Target, the flagellar biosynthesis protein FlgN from Nocardioides: MEKLSLILWRERELLETLHYRLEVEQLVMAHGQTRWLAAAARDVETVLDQVRDVELMRAIAADEAAAVLGLAPNPSLSGLIAAVDEPWSSILADHRDAFAATSEAITRVAEANRGLISAGLRAAHETLLGLSGSAQTYTPSGTTVGESARSVQLDRSL

Starting design, a 91-residue minibinder: GKSDKEIAEELFEKAKKVAKGEMSAEEFAEEIKKAGSKEVAILLLELIIKFLKKKMDDDDDDDDDDDDDRLRVVAARLLAAAQIVLAALAQ

The site is helical. A largely hydrophobic stretch of the target runs from I117 through L121 and A124 to L128 and L131, with R114 at one end. Beside it, target L37, A41, V44 and L48 lie among the charged R42, E45, D49 and R52. The binder meets this surface with helices 3 and 4, and the starting design is the first lead. All structures and binding effects described here come from prediction, not from laboratory tests.

The first candidate pairs L47→Y, at a binder position with no steady target contact, with A75→V, where alanine rests against target I117. With both in place, predicted binding falls sharply. V75 still meets I117, but binder Q83 loses its hydrogen bond to target T34. Valine may crowd a close fit, though the tyrosine could equally be responsible.

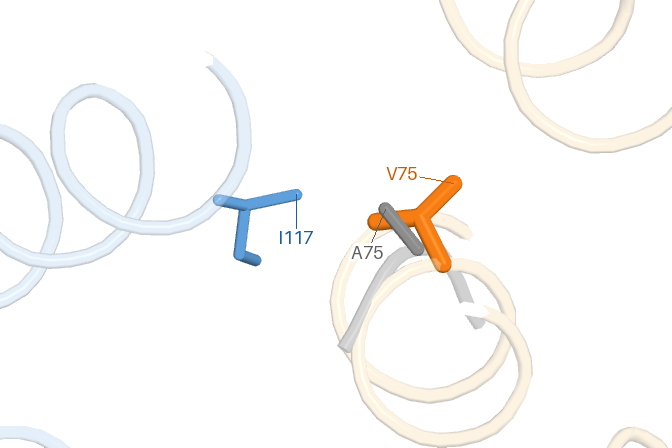
A75→V beside target I117, with the old side chain in gray, the new one in orange and target residues in blue. Throughout, dashed lines are the polar contacts of just the one model drawn; the description keeps to bonds found in a majority of the models.

D69→L replaces a binder aspartate that lies against target L48. The model reads this as probably a better binder, and it becomes the current lead. Leucine keeps the same partner, so the gain likely comes from giving a hydrophobic neighbor a nonpolar side chain instead of a charge.

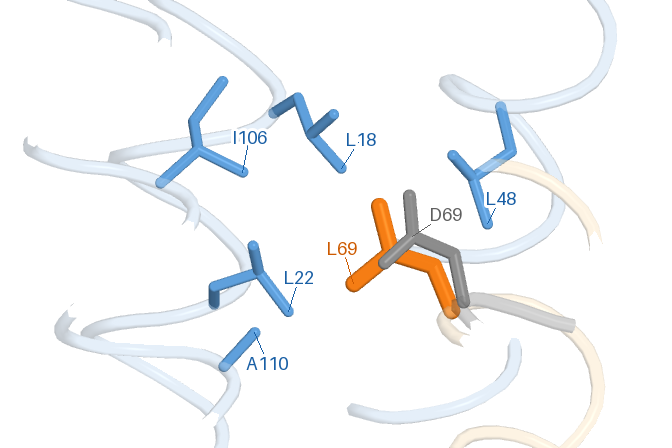
D69→L with target L18, L22, L48, I106 and A110.

Next come R70→Y and L86→I. Binder R70 touches target L48 and forms a salt bridge with D49, but sits near the like-charged R52; binder L86 touches target A124 and T127. If you make both swaps, predicted binding goes up, and both are carried forward. Y70 lies against target E45, L48 and R52 and hydrogen-bonds to D49 and the backbone of L48 and D49, while I86 keeps leucine's partners. Broader contact without repulsion is a plausible reason, but the swaps are not tested separately.

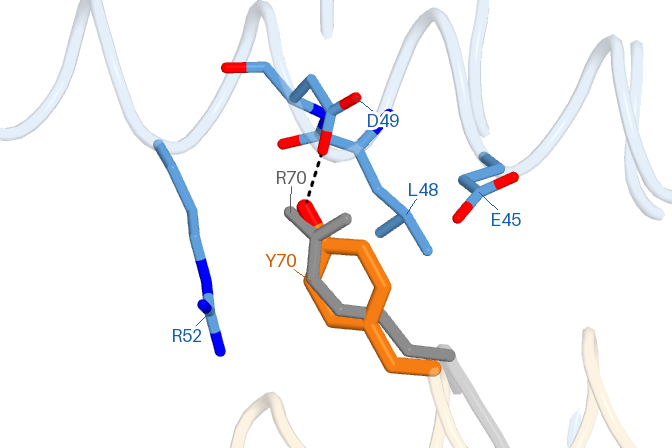
R70→Y with target E45, L48, D49 and R52.

L43→E changes a helix 3 residue with no steady target contact. With it in place, predicted binding stays about level, and the lead stands. The glutamate finds no lasting partner either, which probably explains the indifference.

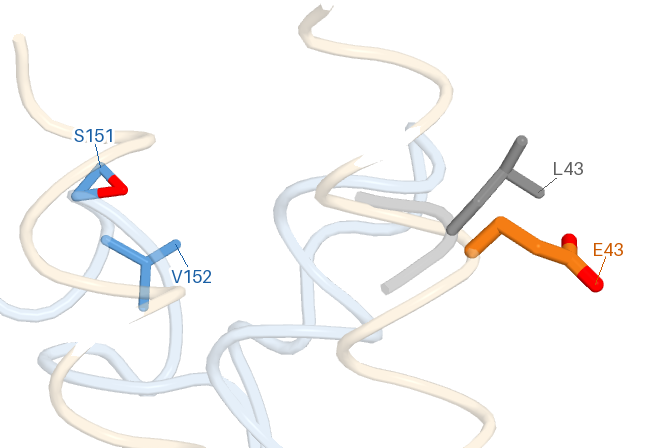
L43→E with target S151 and V152.

Q83→F replaces the binder glutamine that touches and hydrogen-bonds to target T34. The prediction is a much worse binder. Phenylalanine reaches target G120 as well as T34, but cannot make the hydrogen bond and may be too bulky and nonpolar for this spot.

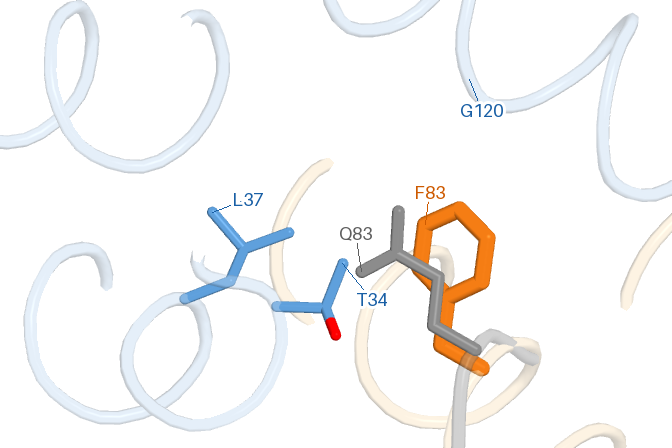
Q83→F with target T34, L37 and G120.

L89→K alters the binder leucine resting on target L131. Make this swap and predicted binding goes down steeply. Lysine still reaches L131, so the likely cost is a charge placed against a hydrophobic side chain.

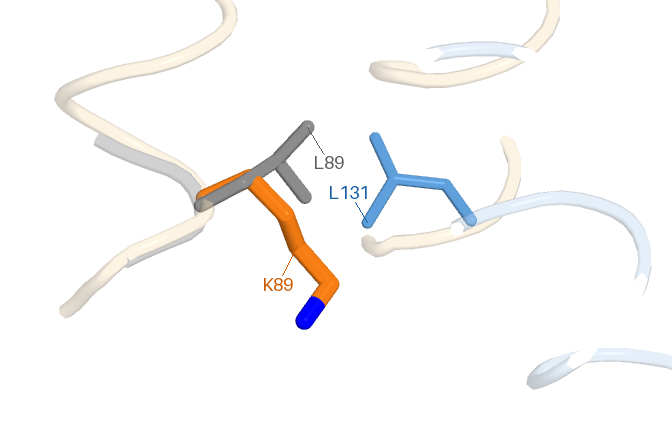
L89→K beside target L131.

The next candidate combines E39→D, at a binder position without a steady target partner, and L69→F, where leucine meets target L48. With the pair in place, predicted binding falls. F69 extends to target I106 and A110, while a salt bridge from binder D67 to target R52 disappears. The ring may be too large despite its added reach, although E39→D cannot be ruled out.

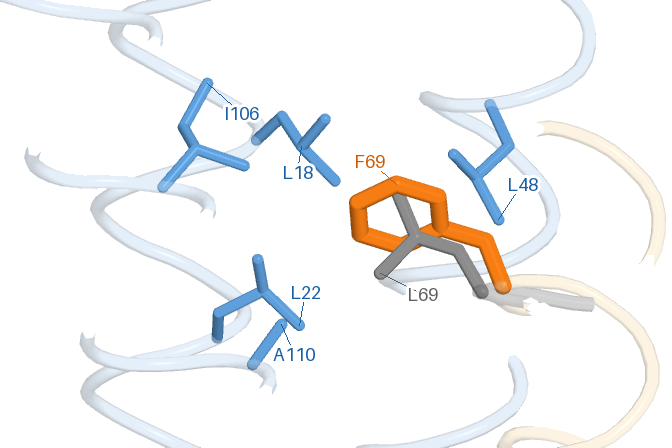
L69→F with target L18, L22, L48, I106 and A110.

R72→Q changes a binder arginine that, in the current lead, hydrogen-bonds to the backbone of target A110, pairs with E111 and presses against the like-charged R114. This is modelled as probably a better binder and becomes the lead. Glutamine keeps the backbone hydrogen bond and settles against target I117. Relief from repulsion by R114 apparently outweighs the lost salt bridge.

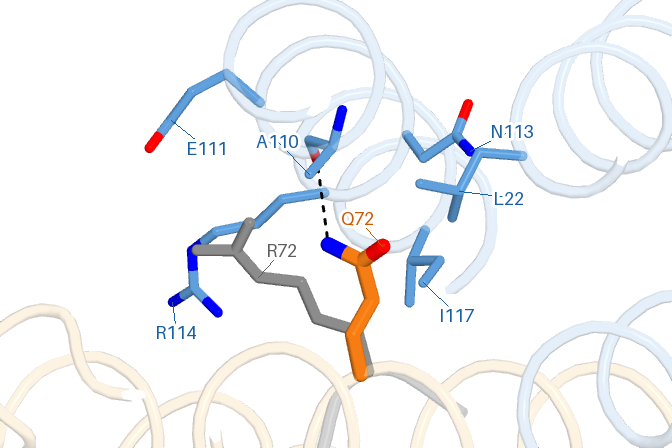
R72→Q with target L22, A110, E111, N113, R114 and I117.

A25→P sits in binder helix 2, where alanine only grazes target A38. If you make it, predicted binding stays roughly put, and the lead is unchanged. Proline meets A38 more fully, but this peripheral contact seems to add little.

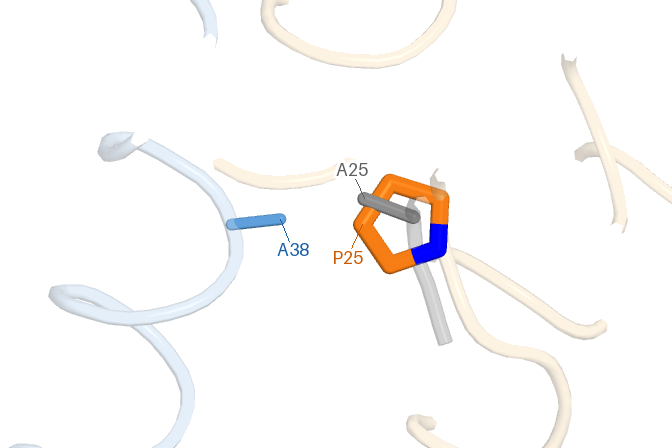
A25→P beside target A38.

Q83→H and L89→M come together. In the current lead, binder Q83 touches target T34 without the earlier hydrogen bond, and binder L89 only brushes target L131. With both in place, predicted binding holds about level, and neither is kept. H83 stays on T34 and M89 makes firmer contact with L131. Unless their effects cancel, a smaller polar ring at 83 and an uncharged chain at 89 seem acceptable where phenylalanine and lysine are costly.

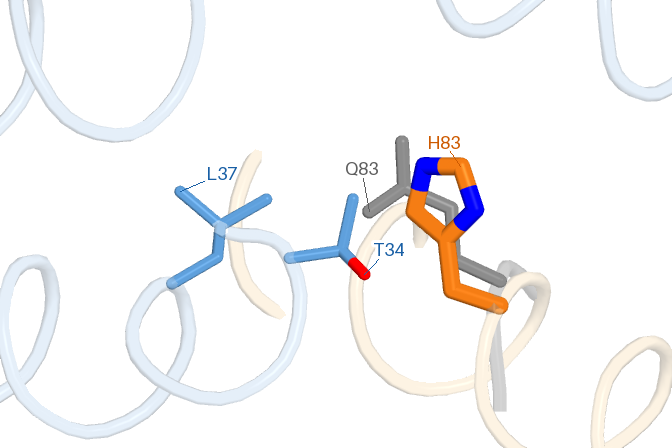
Q83→H with target T34 and L37.

M56→L replaces a binder methionine that lies against target R114, I117 and S118, with a backbone hydrogen bond to R114. The prediction is probably a neutral change, so methionine stays. Leucine gives up R114 and picks up target L121, apparently an even trade.

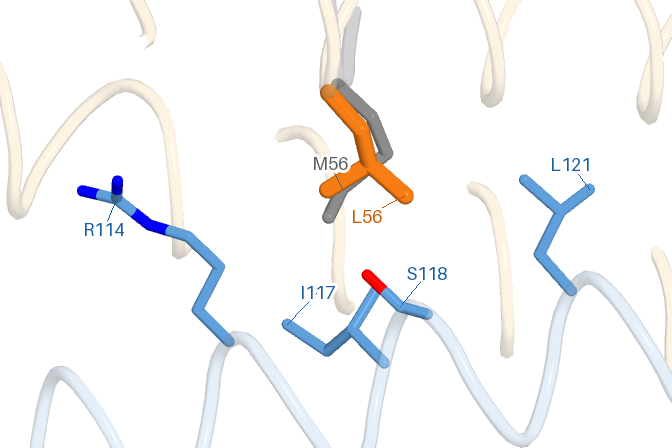
M56→L with target R114, I117, S118 and L121.

E46→K reverses the charge of a binder residue touching target L128. Make this swap and expected binding hardly moves, leaving the lead as it is. Lysine also touches L128, which suggests that the carbon portion of the side chain matters more than the charge at its tip.

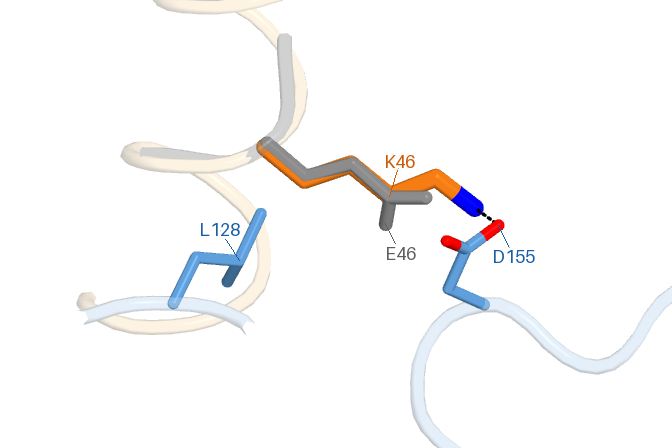
E46→K with target L128 and D155.

Y70→W enlarges the binder ring that spans target E45, L48 and R52 and hydrogen-bonds around D49. With tryptophan in place, predicted binding falls. It covers much the same surface but loses the hydrogen bonds, so tyrosine's hydroxyl probably contributes something that ring area cannot replace.

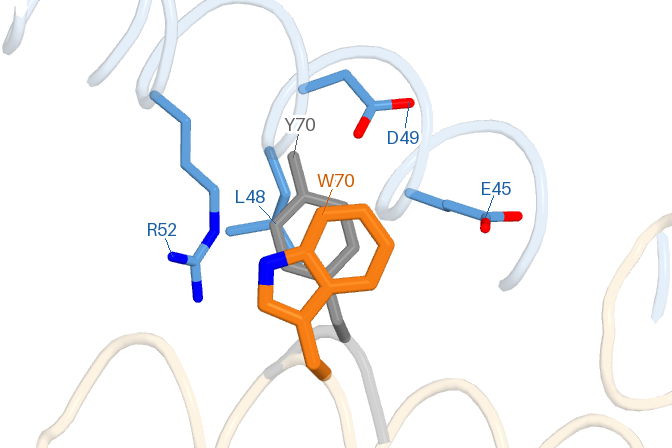
Y70→W with target E45, L48, D49 and R52.

L52→F changes the binder leucine lying on target L121. The model marks it as probably a worse binder. Phenylalanine adds target I117, but the binder shifts and its M56 loses hold of target R114 and I117. The ring appears to gain its contact by displacing a neighbor.

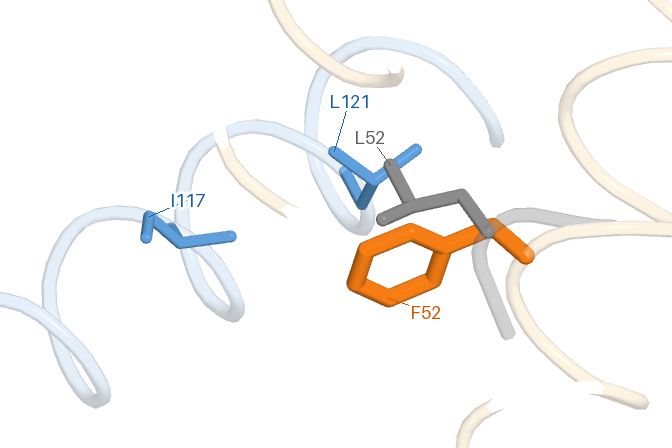
L52→F with target I117 and L121.

L45→M replaces a binder leucine set against target L128. If you make this swap, predicted binding drops sharply. Methionine still touches L128, but the binder moves: its E46 and I49 leave L128, and its I42 leaves target L131. Leucine's branched shape may be what seats this part of helix 3.

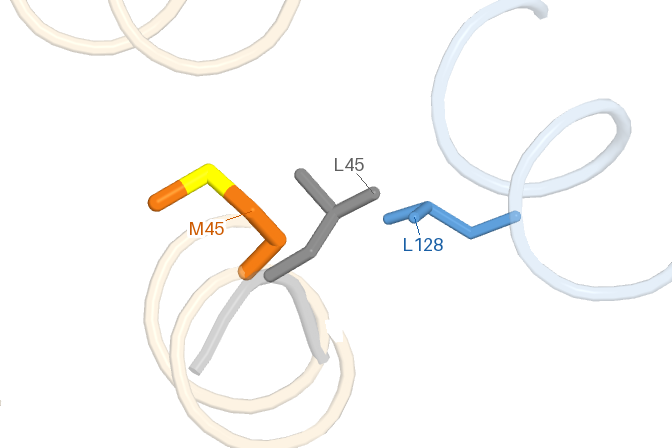
L45→M beside target L128, with the old binder laid onto the new pose.

D66→E lengthens an acidic binder residue that has no steady target contact. With it in place, predicted binding stays about level, and the swap is not kept. E66 approaches the like-charged target E55, the pose shifts, and binder D60 loses its salt bridge to target R114. The contacts do not explain why this costs so little.

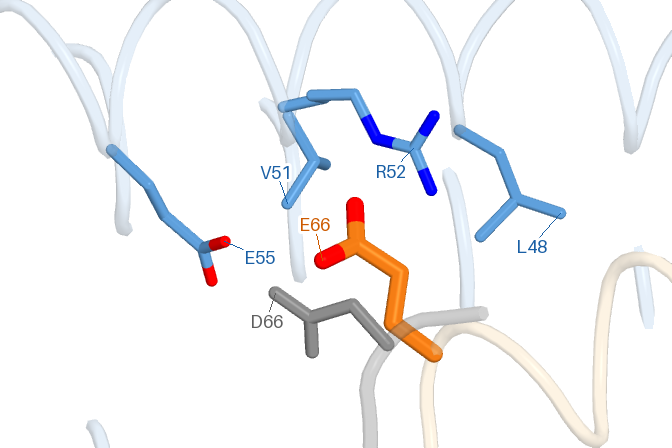
D66→E with target L48, V51, R52 and E55.

Y70→R and I86→F alter the binder tyrosine hydrogen-bonded around target D49 and the isoleucine on target A124 and T127. The pair is predicted to make a much worse binder. R70 regains the salt bridge with D49 but again sits near the positive target R52, and F86 reaches on to target L131. Renewed repulsion, crowding by the ring, or both could be responsible.

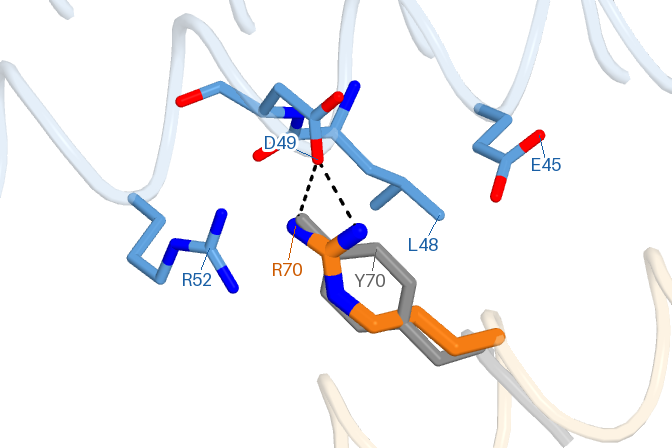
Y70→R with target E45, L48, D49 and R52.

The best design overall carries D69→L, R70→Y, R72→Q and L86→I. It is predicted to bind far better than the start, with a confidently modelled interface.

Final design: GKSDKEIAEELFEKAKKVAKGEMSAEEFAEEIKKAGSKEVAILLLELIIKFLKKKMDDDDDDDDDDDDLYLQVVAARLLAAAQIVIAALAQ

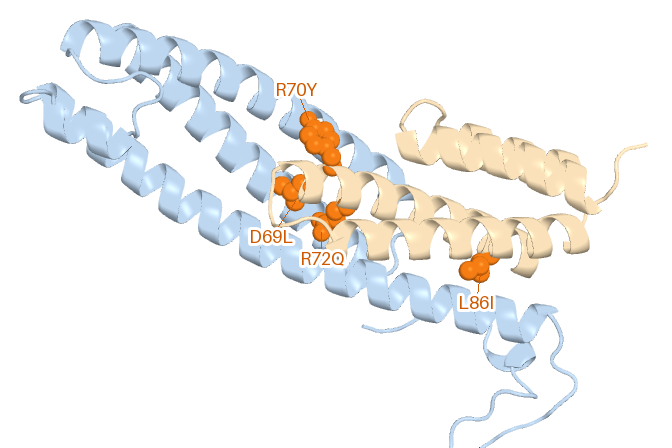
The final complex, with the target in pale blue, the binder in pale orange and side chains that differ from the start as orange spheres.

For this target, the predictions favor closely fitted aliphatic side chains along the hydrophobic stretch: on binder helix 3, leucine at 45 against target L128, leucine at 52 against L121, and methionine or leucine at 56 near I117. On helix 4 they favor leucine at 69 against target L48, tyrosine at 70 to hydrogen-bond around D49, and neutral glutamine at 72 between A110 and I117. The best design also holds isoleucine at 86 and alanine at 75, though neither is tested alone. Binder I49, V73, L79 and A80 supply further nonpolar contact, and D59, D60 and R77 form salt bridges with target R114 and E45, but none of these is varied.

Binder positions 25, 43, 46 and 66 tolerate the swaps tried, and 83 appears to suit glutamine or histidine. The predictions argue against positive charge beside target R114 and probably R52, charge against L48 or L131, methionine at binder 45, tryptophan at 70, and phenylalanine at 52 or 83 and possibly at 69 or 86. Every phenylalanine tried reaches more of the target, yet each belongs to a candidate predicted to bind worse, so fit appears to matter more here than size.